Engineer: The target is the biotin carboxyl carrier protein subunit of acetyl-CoA carboxylase from a Porticoccaceae bacterium. How does a nanobody cover its exposed greasy side chains while satisfying the charges among them?

Target: MRLHLKSHVAGQVWKLVTQVGDDILADQVILIVECMKMEIPIVSTTSGKLVELRVSEKDLLVENQTVAVLETGQ

Starting nanobody: QVQLQESGGGLVQAGGSLRLSCKASGILLSLYFTTWYRQAPGKERELVALITPGGGTYTVDSVKGRFTISRDNVQNTVYLEMNNLKPEDTAVYYCNAFDYAIMTGYWGQGTQVTVSS

Structure prediction before any mutation:
């Protein structure tokens, strides 16, 4: 099953912490968005394999934009 | 009333260690994203490390392997263990607790860390 990870804030991608192919744990930081001079982590709620990263560092994001896709065992 | 109190700063020789504490009252840090920031004179504030409500962590590359963030939910305290300190780590260190679902957050007043050569 594929899970879309979304940014809940508008901002700019500050750091990609993971890469496609990584095995992801629940609550693991996937990437960090800068919003209002604060670094806001985007985390996964479930475990799975990271199959897509749709953004690069410095990209501008809108609220609720899909930034990554996880393949889960469910 | 919400308060974040940093402690554990001070003067230390290069190569030394300190443990910073951020103790909260009025909120439970286990429900917040907790971040250590630092600011050296004349520089912008920068992220050092963060811990998520679920216990996930991130530490910036410049201090990875030397600094470790952790949380004690019983003591309602987030720590920053700093080892192998360098003069470049000299700054005021701030604790921030933030709930991004409601865009509400709190800052401590900071604790000075000074690393002499």
């Amino acid at each position: 099953m594929r899970l879309h990870l979304k940014s809940h804030v508008a901002g700019q991608v500050w750091k990609l912490v993971t890469q496609v192919g990584d095995d992801i744990l629940a609550d693991q930081v996937i990437l960090i968005v800068e919003c209002m001079k604060m670094e806001i982590p985007i985390v996964s709620t479930t475990s799975g394999k990271l199959v897509e990263l749709r953004v690069s560092e410095k990209d501008l994001l809108v609220e609720n934009q899909t930034v990554a896709v996880l393949e889960t065992g469910q | 009333q919400v308060q974040l109190q940093e402690s554990g700063g001070g003067l230390v020789q290069a190569g030394g260690s300190l443990r910073l504490s951020c103790k909260a009252s009025g909120i439970l840090l286990s429900l917040y994203f907790t971040t250590w920031y630092r600011q050296a004179p004349g520089k912008e504030r920068e992220l050092v490390a963060l811990i998520t409500p679920g216990g996930g962590t991130y530490t910036v590359d410049s201090v990875k392997g030397r600094f470790t963030i952790s949380r004690d939910n019983v003591q309602n305290t987030v720590y920053l263990e700093m080892n192998n300190l360098k003069p470049e780590d000299t700054a005021v260190y701030y604790c921030n607790a933030f709930d991004y679902a409601i865009m509400t957050g709190y800052w401590g007043q900071g604790t000075q860390v000074t690393v002499s050569s």

Analyst: Every structure and outcome here is computed, and none is measured. Numbering is sequential along each chain, with no antibody scheme. Initially, the binder's Phe33 and Leu50 rest on target Pro41, its Tyr37 hydrogen-bonds to target Glu39, and its CDR3 meets target His8, Val9, Met38 and Ile40.

Engineer: What is expected of the binder swaps T52F and Y100N?

Analyst: Binding is likely much impaired, with no reliable pose. In CDR2, Thr52 only grazes the target, while CDR3's Tyr100 lies against target His8 and Ile40 and bonds to the Glu39 backbone. Crowding or lost packing could be responsible.

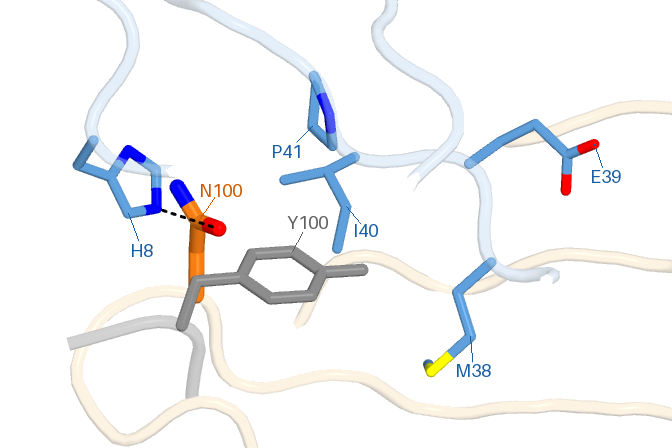
Y100N near target His8, Glu39 and Ile40, with the old side chain gray, the new orange and the target blue. Each close-up shows one of several predicted models, with close polar atoms joined by dashes; the text follows the consensus of the predictions, so the two can differ.

Engineer: Is G54L with Y58D predicted to bind better?

Analyst: No, far worse, and no pose is convincing. CDR2's Tyr58 covers target Trp14, Lys15, Val17 and Ile32, a largely greasy patch that probably suits aspartate poorly. Leu54 may contribute too.

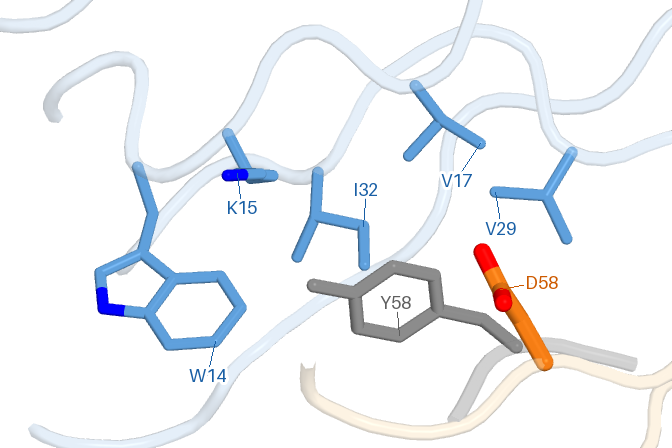
Y58D, laid onto the earlier pose, near target Trp14, Val17 and Ile32.

Engineer: Are T52R and G54P an improvement?

Analyst: No, a large predicted step backward, without a dependable pose. Both original residues skim target Asp27. Arginine could pair with that acid, but its bulk or proline's rigidity may upset CDR2.

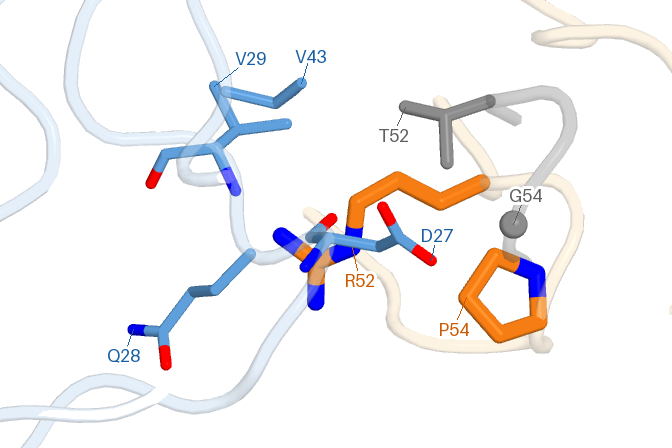
T52R and G54P near target Asp27, Val29 and Val43.

Engineer: Would L50V with Y58F gain or lose affinity?

Analyst: It likely loses affinity. Val50 still meets target Pro41, and Phe58 keeps the tyrosine's partners. The shorter side chain or missing hydroxyl may matter, but the contacts don't show it.

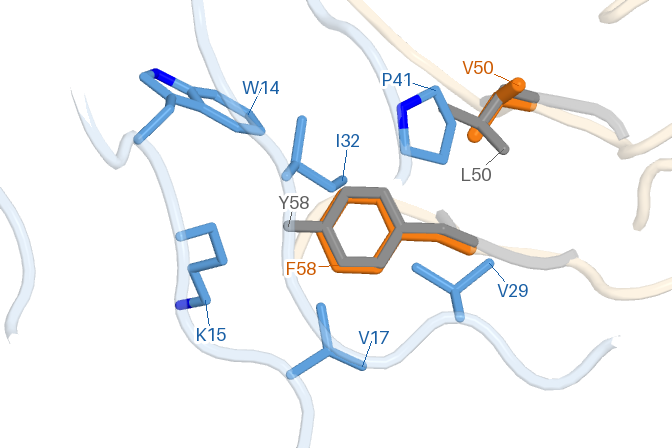
L50V and Y58F near target Trp14, Ile32 and Pro41.

Engineer: Would G54N and F98P disrupt binding?

Analyst: No, predicted binding looks undisturbed. Asn54 hydrogen-bonds to target Asp27, and CDR3's Pro98 keeps target Met38 while adding Ile40. Binder Met103 gains target Met36, but Tyr58 loses target Lys15. With no net gain, the starting design remains the incumbent.

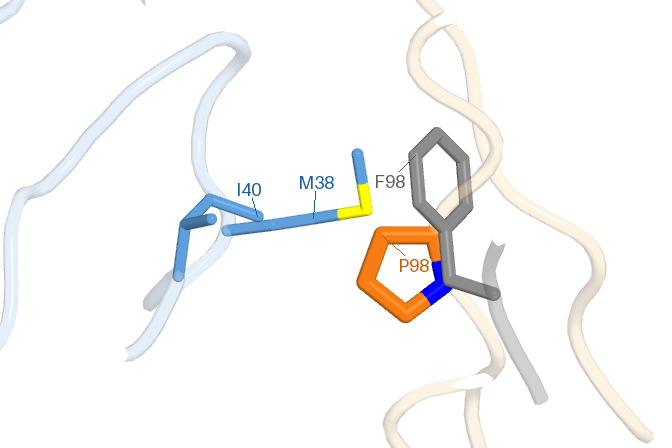
F98P beside target Met38 and Ile40.

Engineer: Do L50M and G54L favour binding?

Analyst: They disfavour it in the prediction. Met50 retains target Pro41, Leu54 leans on target Asp27, and binder Thr52 gains a hydrogen bond to that acid. A greasy group against a carboxylate may cost more than it returns.

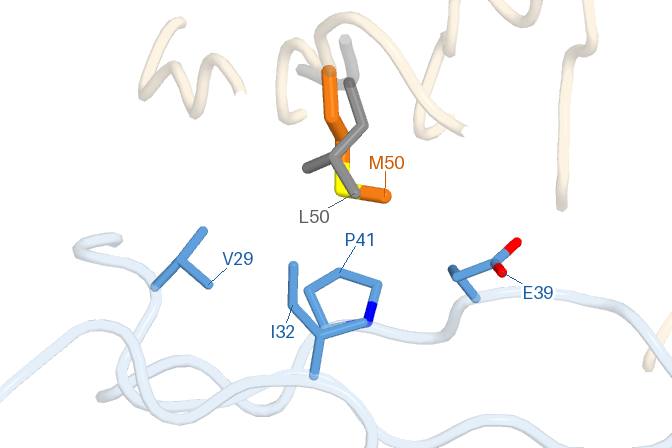
L50M near target Ile32 and Pro41.

Engineer: What is the outlook for G54K with G56H?

Analyst: Likely impaired binding. Where the glycines only brushed target Asp27, both replacements hydrogen-bond to it, as does binder Thr52. Binder Leu47 gains target Trp14, but Leu50 leaves target Pro41, perhaps trading buried packing for less valuable polar bonds.

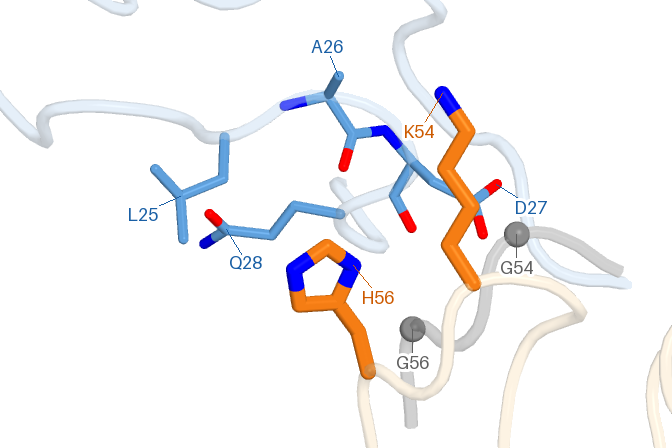
G54K and G56H beside target Asp27 and Gln28.

Engineer: Is D99L with T104E predicted to be the better binder?

Analyst: Yes, far better, and it becomes the incumbent. Neither CDR3 position steadily touches the target, before or after. Yet binder Leu47 gains target Trp14, Phe98 gains target Ile40, and Tyr100 gains target Val9. The pair may settle the loop indirectly.

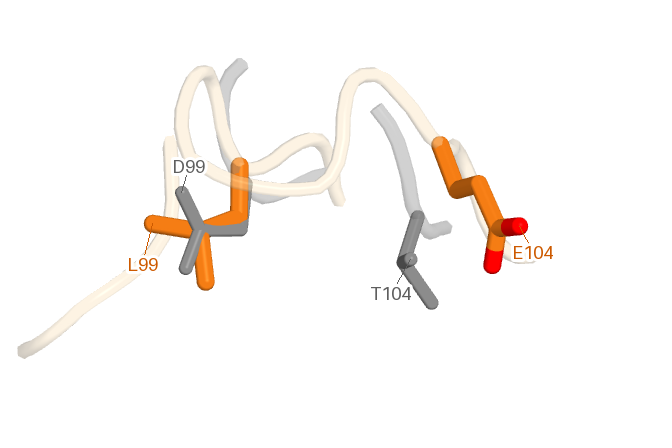
D99L and T104E, with no target residue close enough to draw.

Engineer: Do Y58R and Y100S improve on that?

Analyst: No, they are a large predicted setback, leaving no credible pose. Two rings go at once: Tyr58 from the target's Trp14 patch, and Tyr100 from target His8, Val9 and Ile40. Lost nonpolar coverage is a plausible cause.

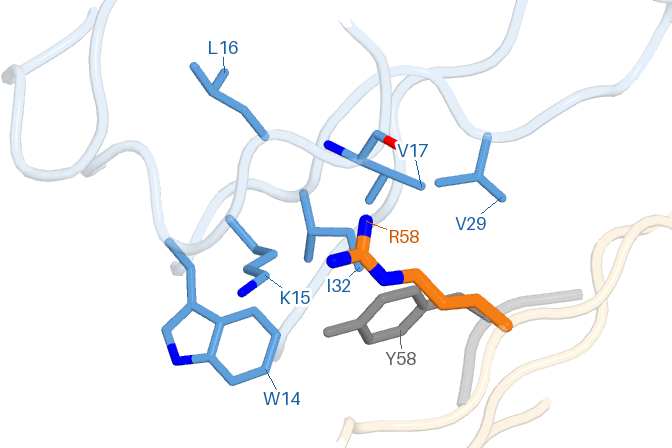
Y58R, laid onto the earlier pose, near target Trp14, Lys15 and Val17.

Engineer: Is affinity likely to rise or fall with L50W and Y58L?

Analyst: Likely to fall sharply, and the pose is uncertain. Tryptophan may be too large where Leu50 meets target Pro41, and leucine lacks the flat face Tyr58 offers target Trp14.

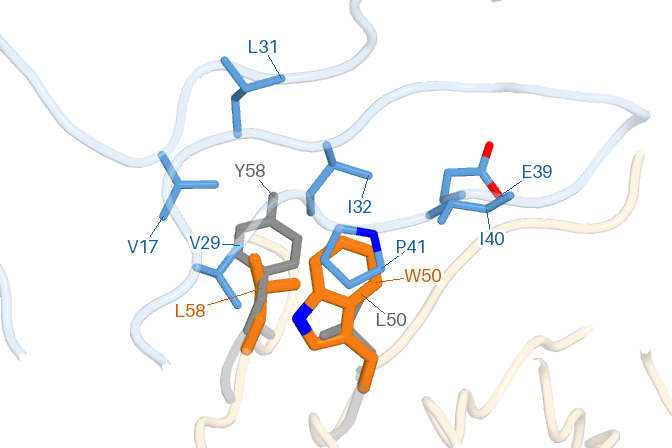
L50W and Y58L, laid onto the earlier pose, near target Val17, Ile32 and Pro41.

Engineer: Would Y32A with Y100E disrupt binding?

Analyst: No, it enhances predicted binding and becomes the incumbent. Position 32, in CDR1, has no steady contact either way. Glu100 gives up the tyrosine's contacts with target Val9, Ile40 and the Pro41 backbone, but hydrogen-bonds to His8, a natural partner for a carboxylate. Binder Asn96 also gains target Met38. Neither swap can be credited alone.

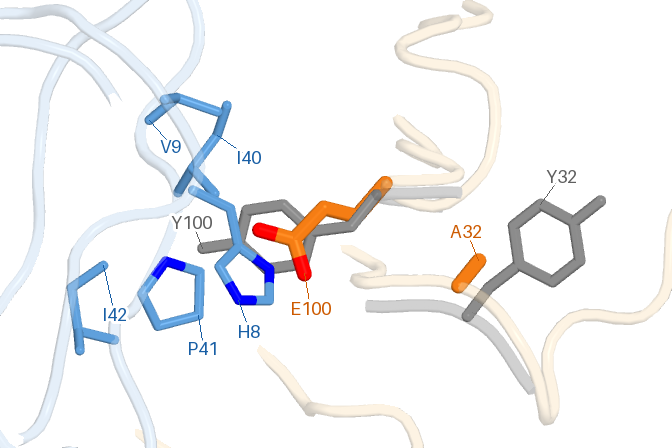
Y32A and Y100E, with target His8, Val9 and Ile40.

Engineer: How do L50I and F98H affect binding?

Analyst: They strongly disfavour it in the model. Ile50 keeps target Pro41, but Phe98's packing against target Met36, Met38 and Ile40 shrinks to His98 grazing Ile40. Histidine is probably too polar here. Binder Asn96 and Thr52 also lose contacts, despite Asp61 regaining a salt bridge to target Lys15.

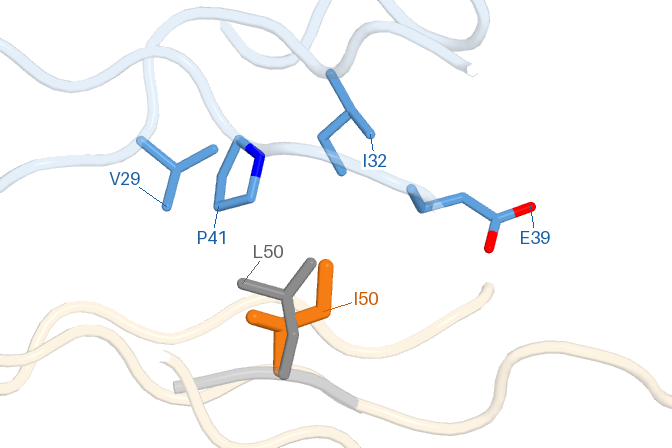
L50I near target Ile32 and Pro41.

Engineer: What is expected of L50R with T52L?

Analyst: Likely severe impairment, with no trustworthy pose. Leu50 and Thr52 sit on target Pro41 and Val43, nonpolar partners that would offer a buried arginine little compensation.

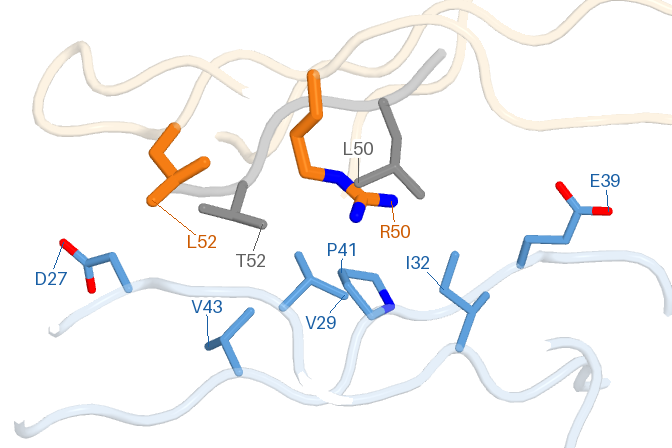
L50R and T52L near target Pro41 and Val43.

Engineer: Is G54I with G105A predicted to do better?

Analyst: No, worse. Faint contacts become firmer, Ile54 with target Asp27 and CDR3's Ala105 with target Met38. Grease beside the acid, or lost glycine flexibility, may explain the decline.

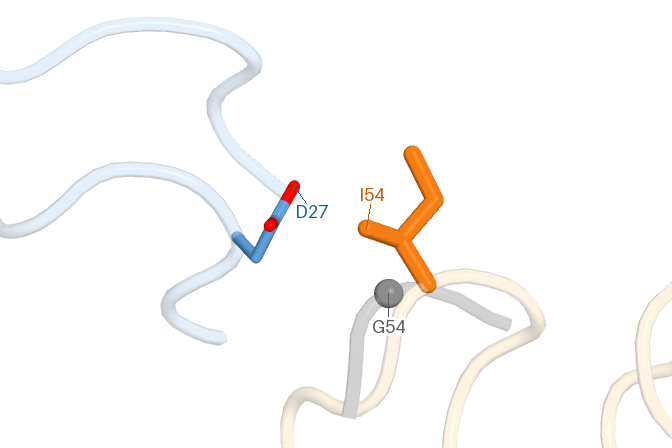
G54I beside target Asp27.

Engineer: Are T52V and N96G an improvement?

Analyst: No, a large step backward in the prediction. Val52 adds target Pro41 to Val43, and other packing grows, but Gly96 nearly loses target Met38. Removing Asn96 may loosen CDR3's base, though the contacts alone don't explain so large a drop.

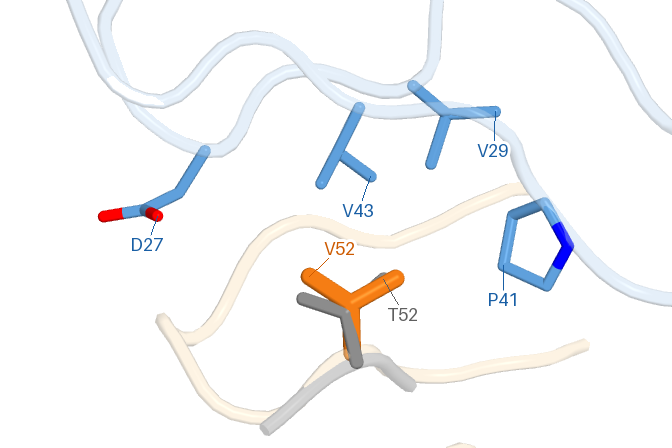
T52V near target Pro41 and Val43.

Engineer: Does L50T with E100W gain or lose affinity?

Analyst: It likely loses a great deal. Trp100 touches target His8 and Val9 but forfeits the glutamate's hydrogen bond. Thr50 still meets target Pro41, though with less nonpolar surface than leucine.

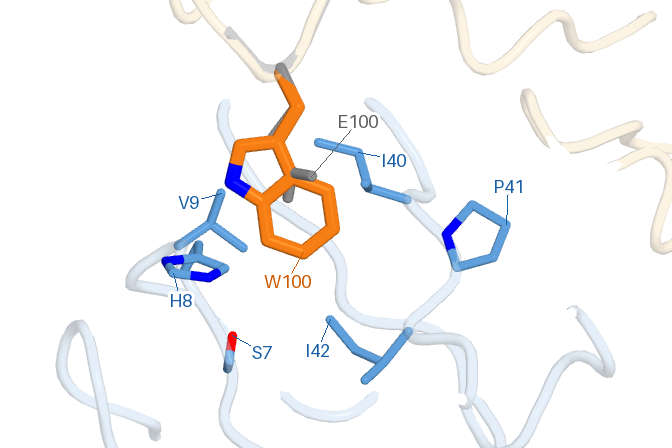
E100W beside target His8 and Val9.

Engineer: Would Y58V and N96F disrupt binding?

Analyst: Yes, predicted binding is badly disrupted. Val58 keeps target Ile32 and adds Val29, but abandons Trp14 and Val17. Phe96 retains target Met38, yet binder Phe98 loses target Met36 and Met103 loses target Val9, suggesting CDR3 is displaced.

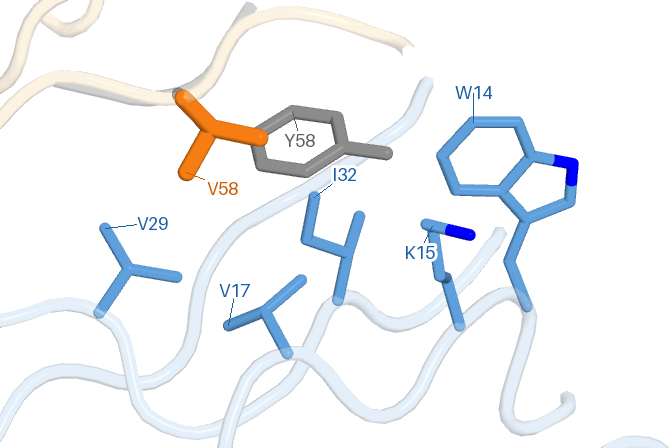
Y58V near target Trp14, Val17, Val29 and Ile32.

Engineer: Which design is best overall?

Analyst: The one carrying Y32A, D99L, Y100E and T104E. It has a confidently modelled interface and is predicted to bind far better than the start.

Final nanobody: QVQLQESGGGLVQAGGSLRLSCKASGILLSLAFTTWYRQAPGKERELVALITPGGGTYTVDSVKGRFTISRDNVQNTVYLEMNNLKPEDTAVYYCNAFLEAIMEGYWGQGTQVTVSS

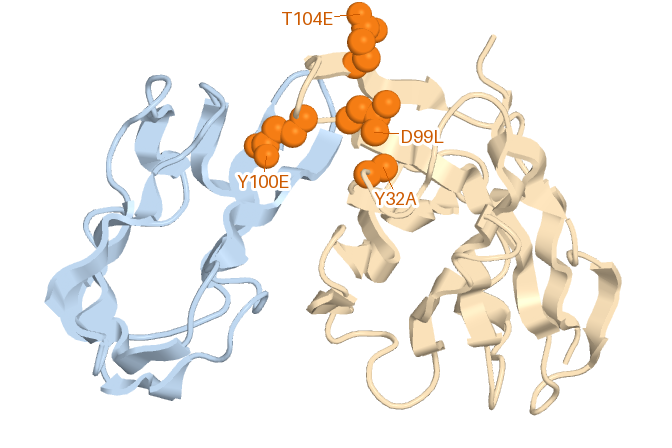
The final complex, with the target pale blue, the binder pale orange and the changed side chains as orange spheres.

Engineer: So what does this target want from a binder?

Analyst: The predictions favour fitted nonpolar packing: Tyr58 over target Trp14, Val17 and Ile32, Leu50 on target Pro41, and Phe98 against target Met36, Met38 and Ile40, although proline at 98 is tolerated in one pairing. Binder Phe33, Leu47 and Met103 add packing, and Tyr37 bonds to target Glu39, but these four are never varied.

They also favour the compact, polar Thr52 and Asn96 against target Val43 and Met38, and Glu100 bonding to target His8, supported by Ala32, Leu99 and Glu104 away from the interface. They discourage replacing Leu50 or Tyr58, putting histidine at 98, and adding large side chains near target Asp27. Because the swaps come in pairs, each single-position preference remains an inference.